The target is a transposase IS204/IS1001/IS1096/IS1165 DDE domain-containing protein.

Target sequence: MGHAQDWLLFEDNIGESLSIDETCLSSGEVYTFLTNKAGKGRKGTLVAVVKGTKAEDVIQVLKKIDLSKRNTVKEITLDLSSSMMRIARSVFPKALITNDRFRPIAHFAG

Starting nanobody, numbered sequentially rather than by an antibody scheme: QVQLQESGGGLVQPGGSLRLSCAASGFTFSPLLGSWVRQAPGEGREWVSSITLETGRTYYADSVKGRFTIARDNVKNTLYLLMDSLKSDDTAVYYCARHRLIRGKGAITYWGQGTQVTVSS

Predicted complex (target, then binder):
């Protein structure tokens, strides 16, 4: 269980299928969100939020999650960018990376 | 000074409903995310739900999906948790939180004082 004051790392929420995406606020600030797709609700379960999108900054935060938990992740869905690819490969070395660029179109091939 | 004030807790029977509120004041910045976290006696804190305050994206723990609804009112600077179909396992002190994320360090979290929810027959 993460430390409530210091962390938007909810490592107990980690699961086999995660999604990485970005949210840009009206201020121009950008945040990286990690969510668990395998949760049974229609709404994703939050695993982590990091300010910024620079791979090294995001990796540093996500590696606070124990390696044994990170190794349980089998699939990462993301938009293909060099930054997101680097994050996924560094943090989740056992995961297959799936492109989600065309998320609104059903039946994407991984 | 940042202040978060929860209200709406109480004693309710199983299957009942409650609406928690959390009014915020004193922020000189716009927090990214608001959350509800709960703590049952003798247990650690359990994340319940979060919402992005600007964009309204919602996230729920599996234990509360379909029963709880998080909402915000940016005009009143207030966060809500609508709790339906309450179970004894939902008995806890419920804390609201606001999160400011710092590059490379995670978050600074501002906490309320908590409001007790007791589900008992």
């Amino acid at each position: 269980m993460g430390h409530a004051q210091d962390w938007l790392l909810f490592e107990d929420n980690i699961g086999e299928s995660l999604s990485i995406d970005e949210t840009c606020l009206s201020s121009g600030e950008v945040y990286t969100f990690l969510t668990n797709k395998a949760g049974k609700g229609r709404k994703g379960t939050l695993v982590a939020v990091v300010k910024g999108t620079k791979a090294e900054d995001v990796i540093q935060v996500l590696k606070k999650i124990d390696l044994s938990k990170r190794n349980t992740v089998k699939e990462i869905t993301l938009d293909l960018s060099s930054s997101m690819m680097r994050i996924a490969r560094s943090v989740f070395p056992k995961a297959l990376i799936t492109n989600d660029r065309f998320r609104p179109i059903a039946h994407f091939a991984g | 000074q940042v202040q978060l004030q929860e209200s709406g807790g109480g004693l309710v029977q199983p299957g009942g409903s409650l609406r928690l509120s959390c009014a915020a004041s004193g922020f000189t910045f716009s927090p990214l995310l608001g959350s509800w976290v709960r703590q049952a006696p003798g247990e650690g804190r359990e994340w319940v739900s979060s919402i992005t305050l600007e964009t309204g994206r919602t996230y729920y723990a599996d234990s509360v999906k379909g029963r709880f609804t998080i909402a915000r009112d940016n005009v009143k600077n207030t966060l809500y948790l609508l709790m339906d179909s309450l179970k004894s396992d939902d008995t806890a002190v419920y804390y609201c939180a606001r999160h400011r994320l710092i590059r490379g360090k995670g978050a600074i979290t501002y906490w309320g004082q908590g409001t007790q929810v007791t589900v008992s027959s």

All structures and outcomes here are computed predictions, not laboratory measurements.

What does E54D+H99Y do to the starting nanobody? The mutant ranks far worse, so the starting design remains the incumbent, the best so far. Glu54 in CDR2 normally rests against target Leu25 and hydrogen-bonds to both the backbone and side chain of target Ser26, while His99 in CDR3 touches target Leu8. With a shorter acid and a larger ring, the nanobody cannot be placed reliably, and neither change can be singled out.

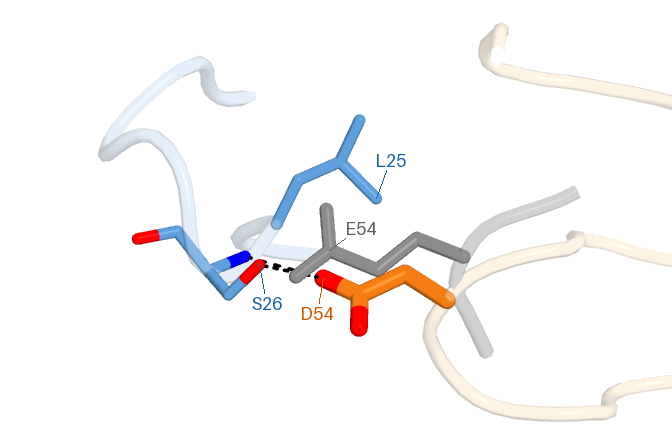
E54D beside target Leu25 and Ser26, with the old side chain in gray, the new one in orange and target residues in blue. These views use one predicted model apiece and draw its polar contacts as dashes; the text counts only contacts that most of the models share.

How does E54T fare alone? Computed binding goes down sharply. No dependable complex emerges, but threonine is probably too short to reproduce glutamate's hydrogen bonds with target Ser26.

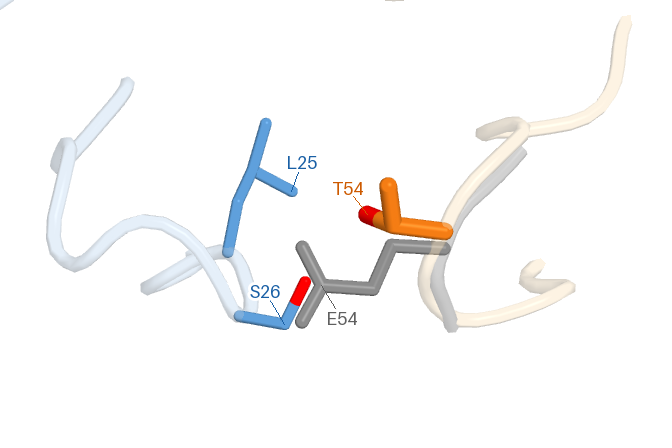
E54T with target Leu25 and Ser26.

What about H99W? It ranks far below the incumbent, and its position on the target is uncertain. Tryptophan offers more nonpolar surface than histidine, but its double ring may not fit the space beside target Leu8.

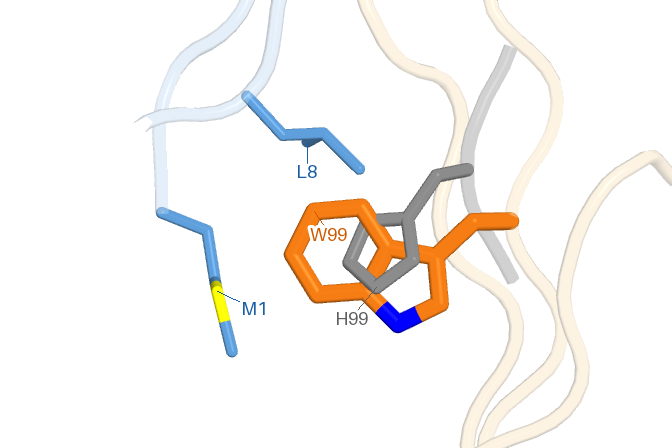
H99W near target Met1 and Leu8.

How does CDR1 respond to L32M+L33G? Predicted binding is greatly reduced. In the incumbent, Leu32 lies against target Leu25 and Tyr31, and Leu33 against target Leu8 and Val49. The mutant has no trustworthy binding geometry. Glycine removes a hydrophobic side chain and methionine makes its neighbor more flexible, so either could be responsible.

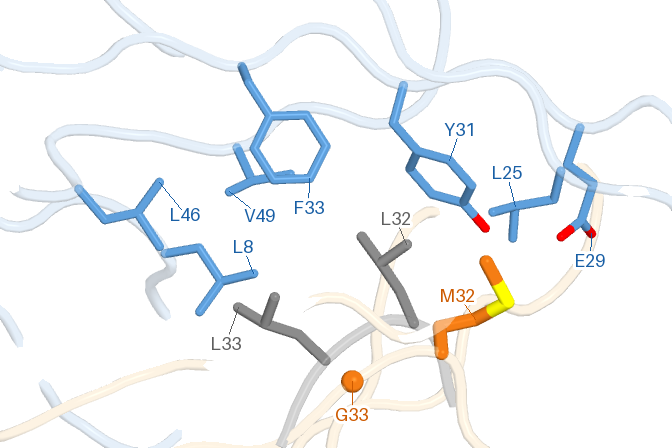
L32M+L33G laid onto the incumbent's pose, with target residues including Leu8, Leu25, Tyr31 and Val49.

What happens with R103P in CDR3? This mutant ranks lower. The nanobody's Arg103 forms a salt bridge with target Asp57, whereas proline leans on target Lys51. The cost could come from losing the charge pair or from the constraint proline puts on the loop.

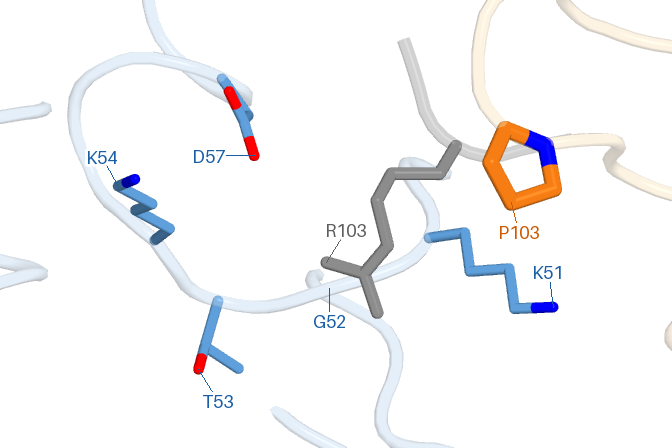
R103P among target residues including Lys51 and Asp57.

Where does L32Y+L101G land? It ranks far worse. Leu101 in CDR3 nestles among target Leu8, Tyr31, Val49, Val50 and Lys51, and glycine would leave that largely hydrophobic space empty. The bulkier tyrosine in CDR1 may also matter, and without a reliable model of the complex the two effects cannot be separated.

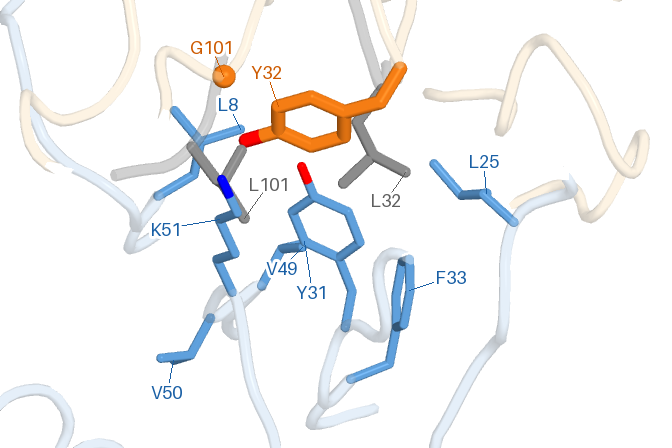
L32Y+L101G with target residues including Leu8, Leu25, Tyr31 and Val49.

What if that CDR3 leucine becomes aromatic, as in L101F? The change is expected to reduce affinity. Phenylalanine still meets target Leu8, Tyr31, Val49 and Lys51 but loses Val50. A flat ring seems to match this spot less well than branched leucine, although both are hydrophobic.

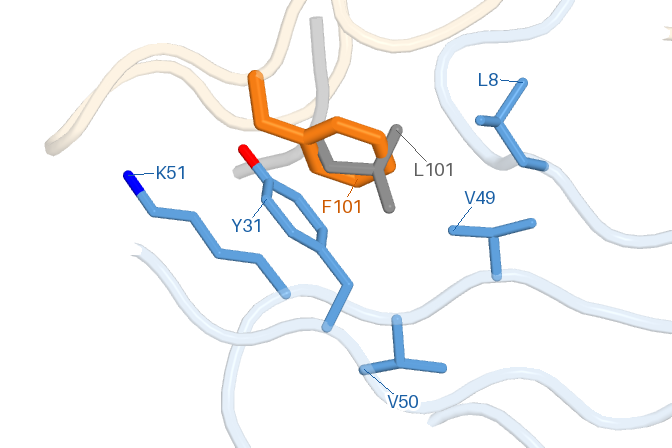
L101F amid target Leu8, Tyr31, Val49, Val50 and Lys51.

How does E54M+G106A compare? Computed binding goes down steeply, and no convincing placement is found. Methionine has roughly glutamate's reach but no carboxylate to offer target Ser26. Gly106 in CDR3 only grazes target Asp6 and Val61, yet alanine there could restrict the loop, so the cause stays open.

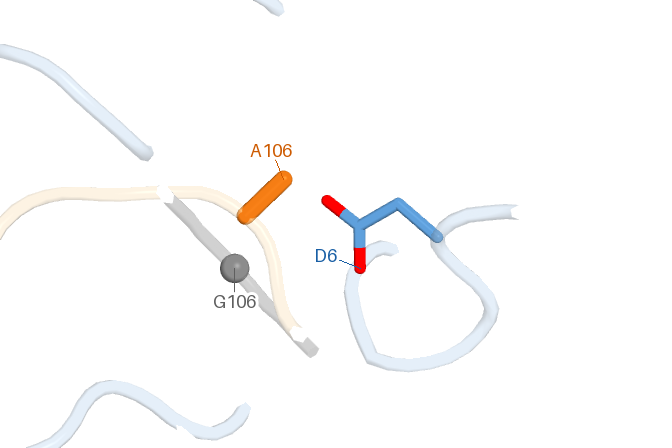
The G106A change beside target Asp6.

What does H99M do? Predicted binding is much reduced. A flexible hydrophobic chain might seem a natural partner for target Leu8, but the mutant settles into no clear orientation. Histidine may supply a compact shape or polarity that methionine lacks.

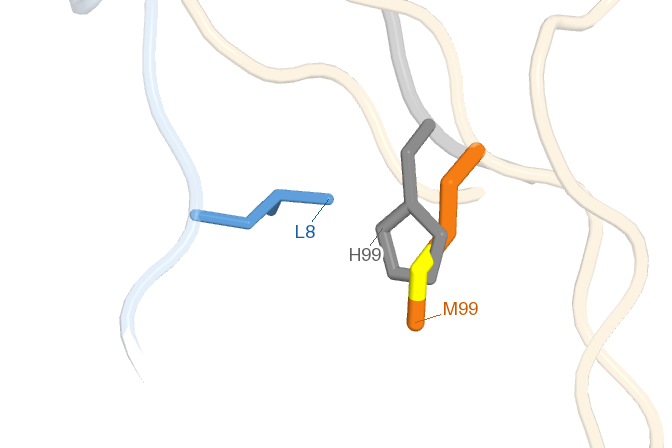
H99M next to target Leu8.

And R57K+A107S? It ranks better and becomes the incumbent, carrying both changes forward. In CDR2, Arg57 hydrogen-bonds to target Thr23, while its replacement, Lys57, finds no lasting partner. In CDR3, Ser107 keeps alanine's backbone hydrogen bond with target Asp6 and its contact with target Leu8, and its hydroxyl adds a bond to the Asp6 backbone. Framework Asp62 also gains a hydrogen bond to target Thr45. The new bonds plausibly help, but neither change is tested alone.

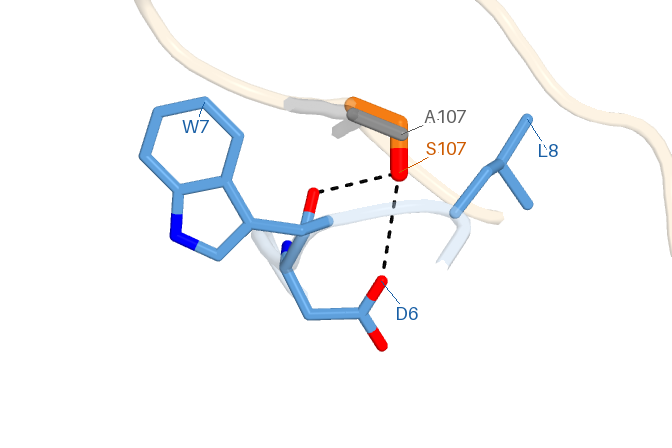
The A107S change with target Asp6, Trp7 and Leu8.

How does E54T behave in this new background? Again it ranks far lower, with no credible complex. The incumbent's Glu54 touches target Leu25 and Ser26 and retains its hydrogen bonds to the latter, and the changes elsewhere apparently do not make it dispensable.

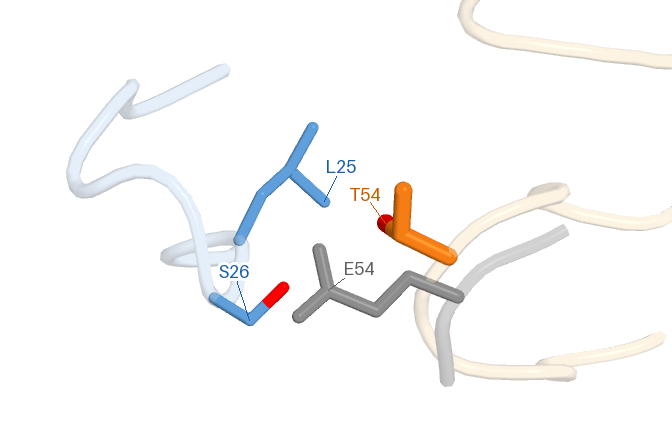
E54T alongside target Leu25 and Ser26.

What comes of L101Y? It is expected to reduce affinity greatly. Leucine's seat around target Leu8, Tyr31 and Val49 gives way to an unresolved interface. Tyrosine may combine phenylalanine's poorer shape with the cost of burying a hydroxyl.

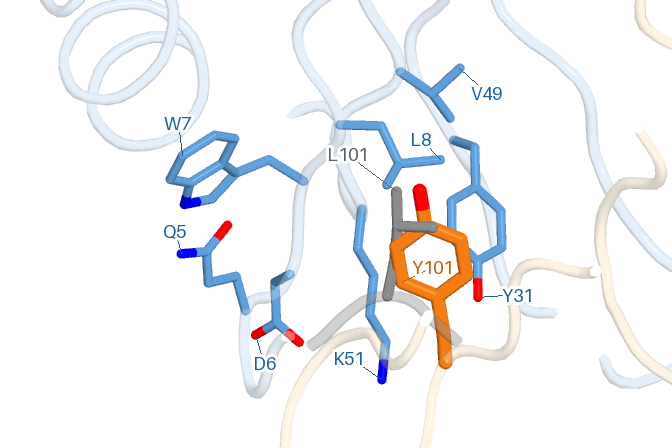
L101Y with target residues including Leu8, Tyr31, Val49 and Lys51.

How does CDR3 take R103Y+S107F? The mutant ranks far worse. In this incumbent, Arg103 rests on target Lys51, but Tyr103 makes no persistent contact. The nanobody's Phe107 spreads across target Asp6, Trp7, Leu8 and Tyr31, trading serine's hydrogen bonds to Asp6 for a backbone bond to target Gln5. Framework Tyr59 picks up target Gly44, but nanobody Leu101 loses target Leu8, Val49 and Val50. Together, the changes appear to buy new contacts by unseating an existing anchor.

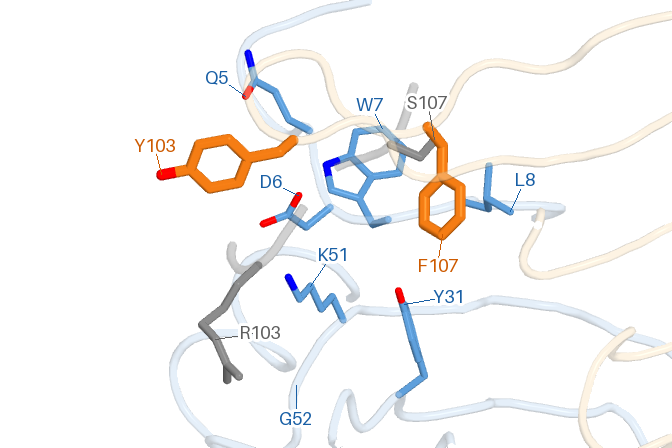
R103Y+S107F with target residues including Gln5, Asp6, Trp7, Leu8 and Lys51.

What is the effect of H99I? Computed binding goes down by a wide margin. Isoleucine fails to keep histidine's contact with target Leu8, and nanobody Ser107 loses its side-chain bond to the backbone of target Asp6. This suggests that His99 also helps hold CDR3 in shape, which would fit the results for tryptophan, methionine and the tyrosine-containing pair.

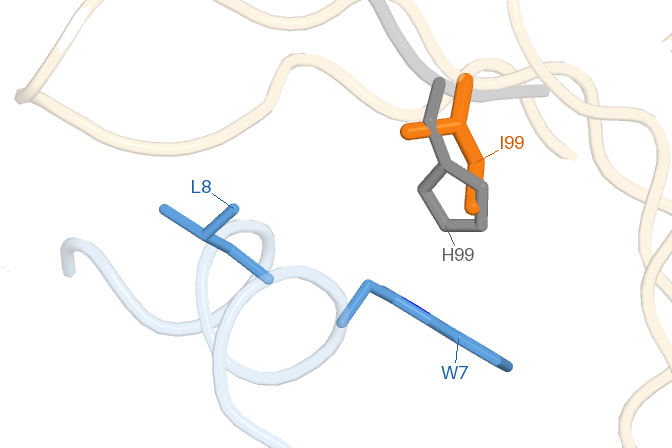
H99I near target Trp7 and Leu8.

Where does E54S rank? Far lower than the incumbent, and its binding geometry is left in doubt. Serine can form hydrogen bonds but, like threonine, probably cannot span the distance to target Ser26 that glutamate covers.

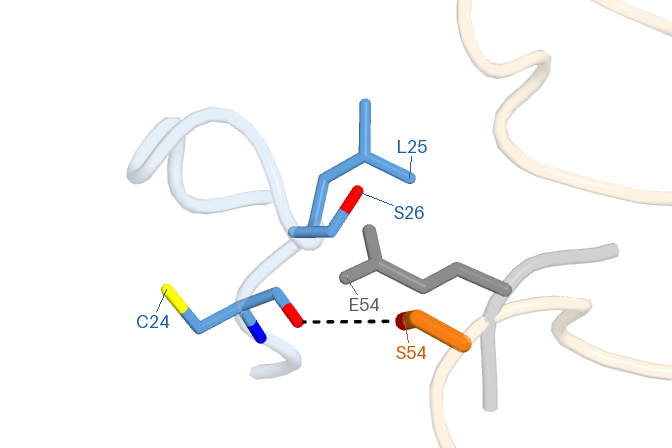
E54S beside target Cys24, Leu25 and Ser26.

What does T52I bring to CDR2? Predicted binding is improved, and this mutant takes over as the incumbent. Both threonine and isoleucine sit against target Phe33, and nanobody Glu54 even gives up its packing against target Ser26 while keeping the hydrogen bonds. No new contact explains the gain. Isoleucine probably suits the aromatic ring because it preserves threonine's branching while replacing the hydroxyl with hydrocarbon.

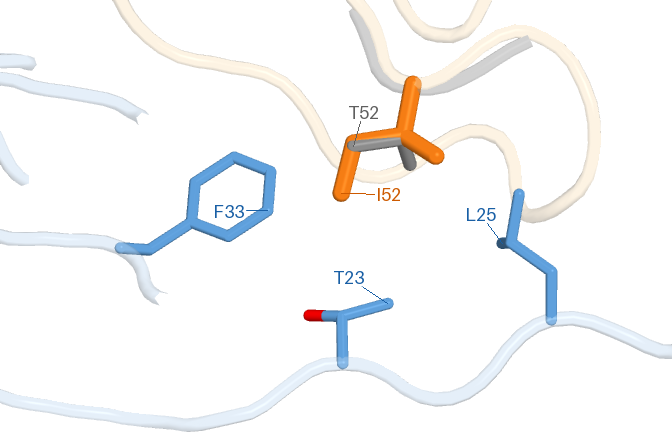
T52I with target Thr23, Leu25 and Phe33.

How about G104L in CDR3? It ranks higher and is kept. Where glycine only brushes target Trp7, leucine lies against target Asp57, and the nanobody's Arg103 regains its salt bridge to that aspartate. Since leucine is no obvious partner for an acid, part of the benefit may come from positioning the loop for its neighbor.

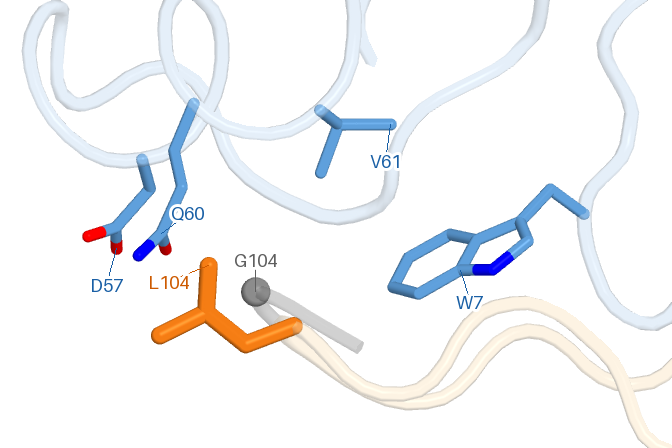
G104L among target Trp7, Asp57, Gln60 and Val61.

The best design overall carries T52I+R57K+G104L+A107S. It ranks far better than the starting nanobody, and its interface is predicted with confidence.

Final sequence: QVQLQESGGGLVQPGGSLRLSCAASGFTFSPLLGSWVRQAPGEGREWVSSIILETGKTYYADSVKGRFTIARDNVKNTLYLLMDSLKSDDTAVYYCARHRLIRLKGSITYWGQGTQVTVSS

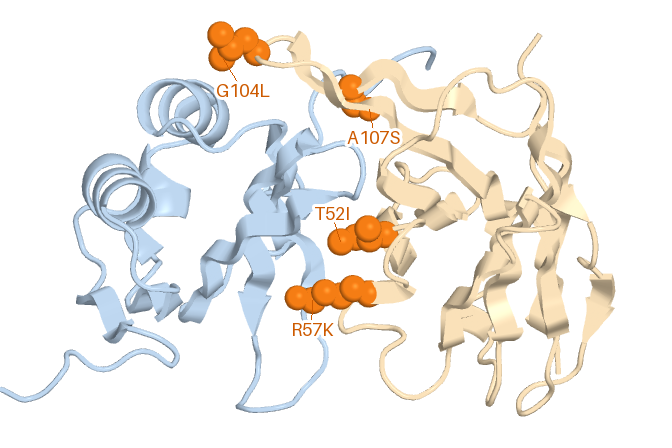
The whole final complex, with the target in pale blue, the nanobody in pale orange and side chains that differ from the start as orange spheres.

For this target, the predictions favor well-fitted aliphatic side chains over its hydrophobic surface. The nanobody places Leu32 against target Leu25 and Tyr31, Leu33 against target Phe33 and Val49, Ile52 against target Phe33, and Leu101 among target Leu8, Tyr31 and Val49 through Lys51. Nanobody Trp47 and Tyr59 extend this cover around target Leu46, while framework Tyr60, Asp62 and Lys65 hydrogen-bond to the target's Lys43 to Thr45 stretch, though no mutant tests those positions.

Around that core, they favor a binder with glutamate at 54 to reach target Ser26, histidine at 99 beside target Leu8, and Arg103 with Leu104 facing target Asp57. A small residue at binder position 107 preserves backbone pairing with target Asp6, and serine there is favored in combination with Lys57. They argue against replacing the binder's Glu54 or His99, putting proline at 103 or an aromatic ring at 101, and, on the evidence of paired changes only, cutting interface leucines down to glycine or loading 103 and 107 with aromatics.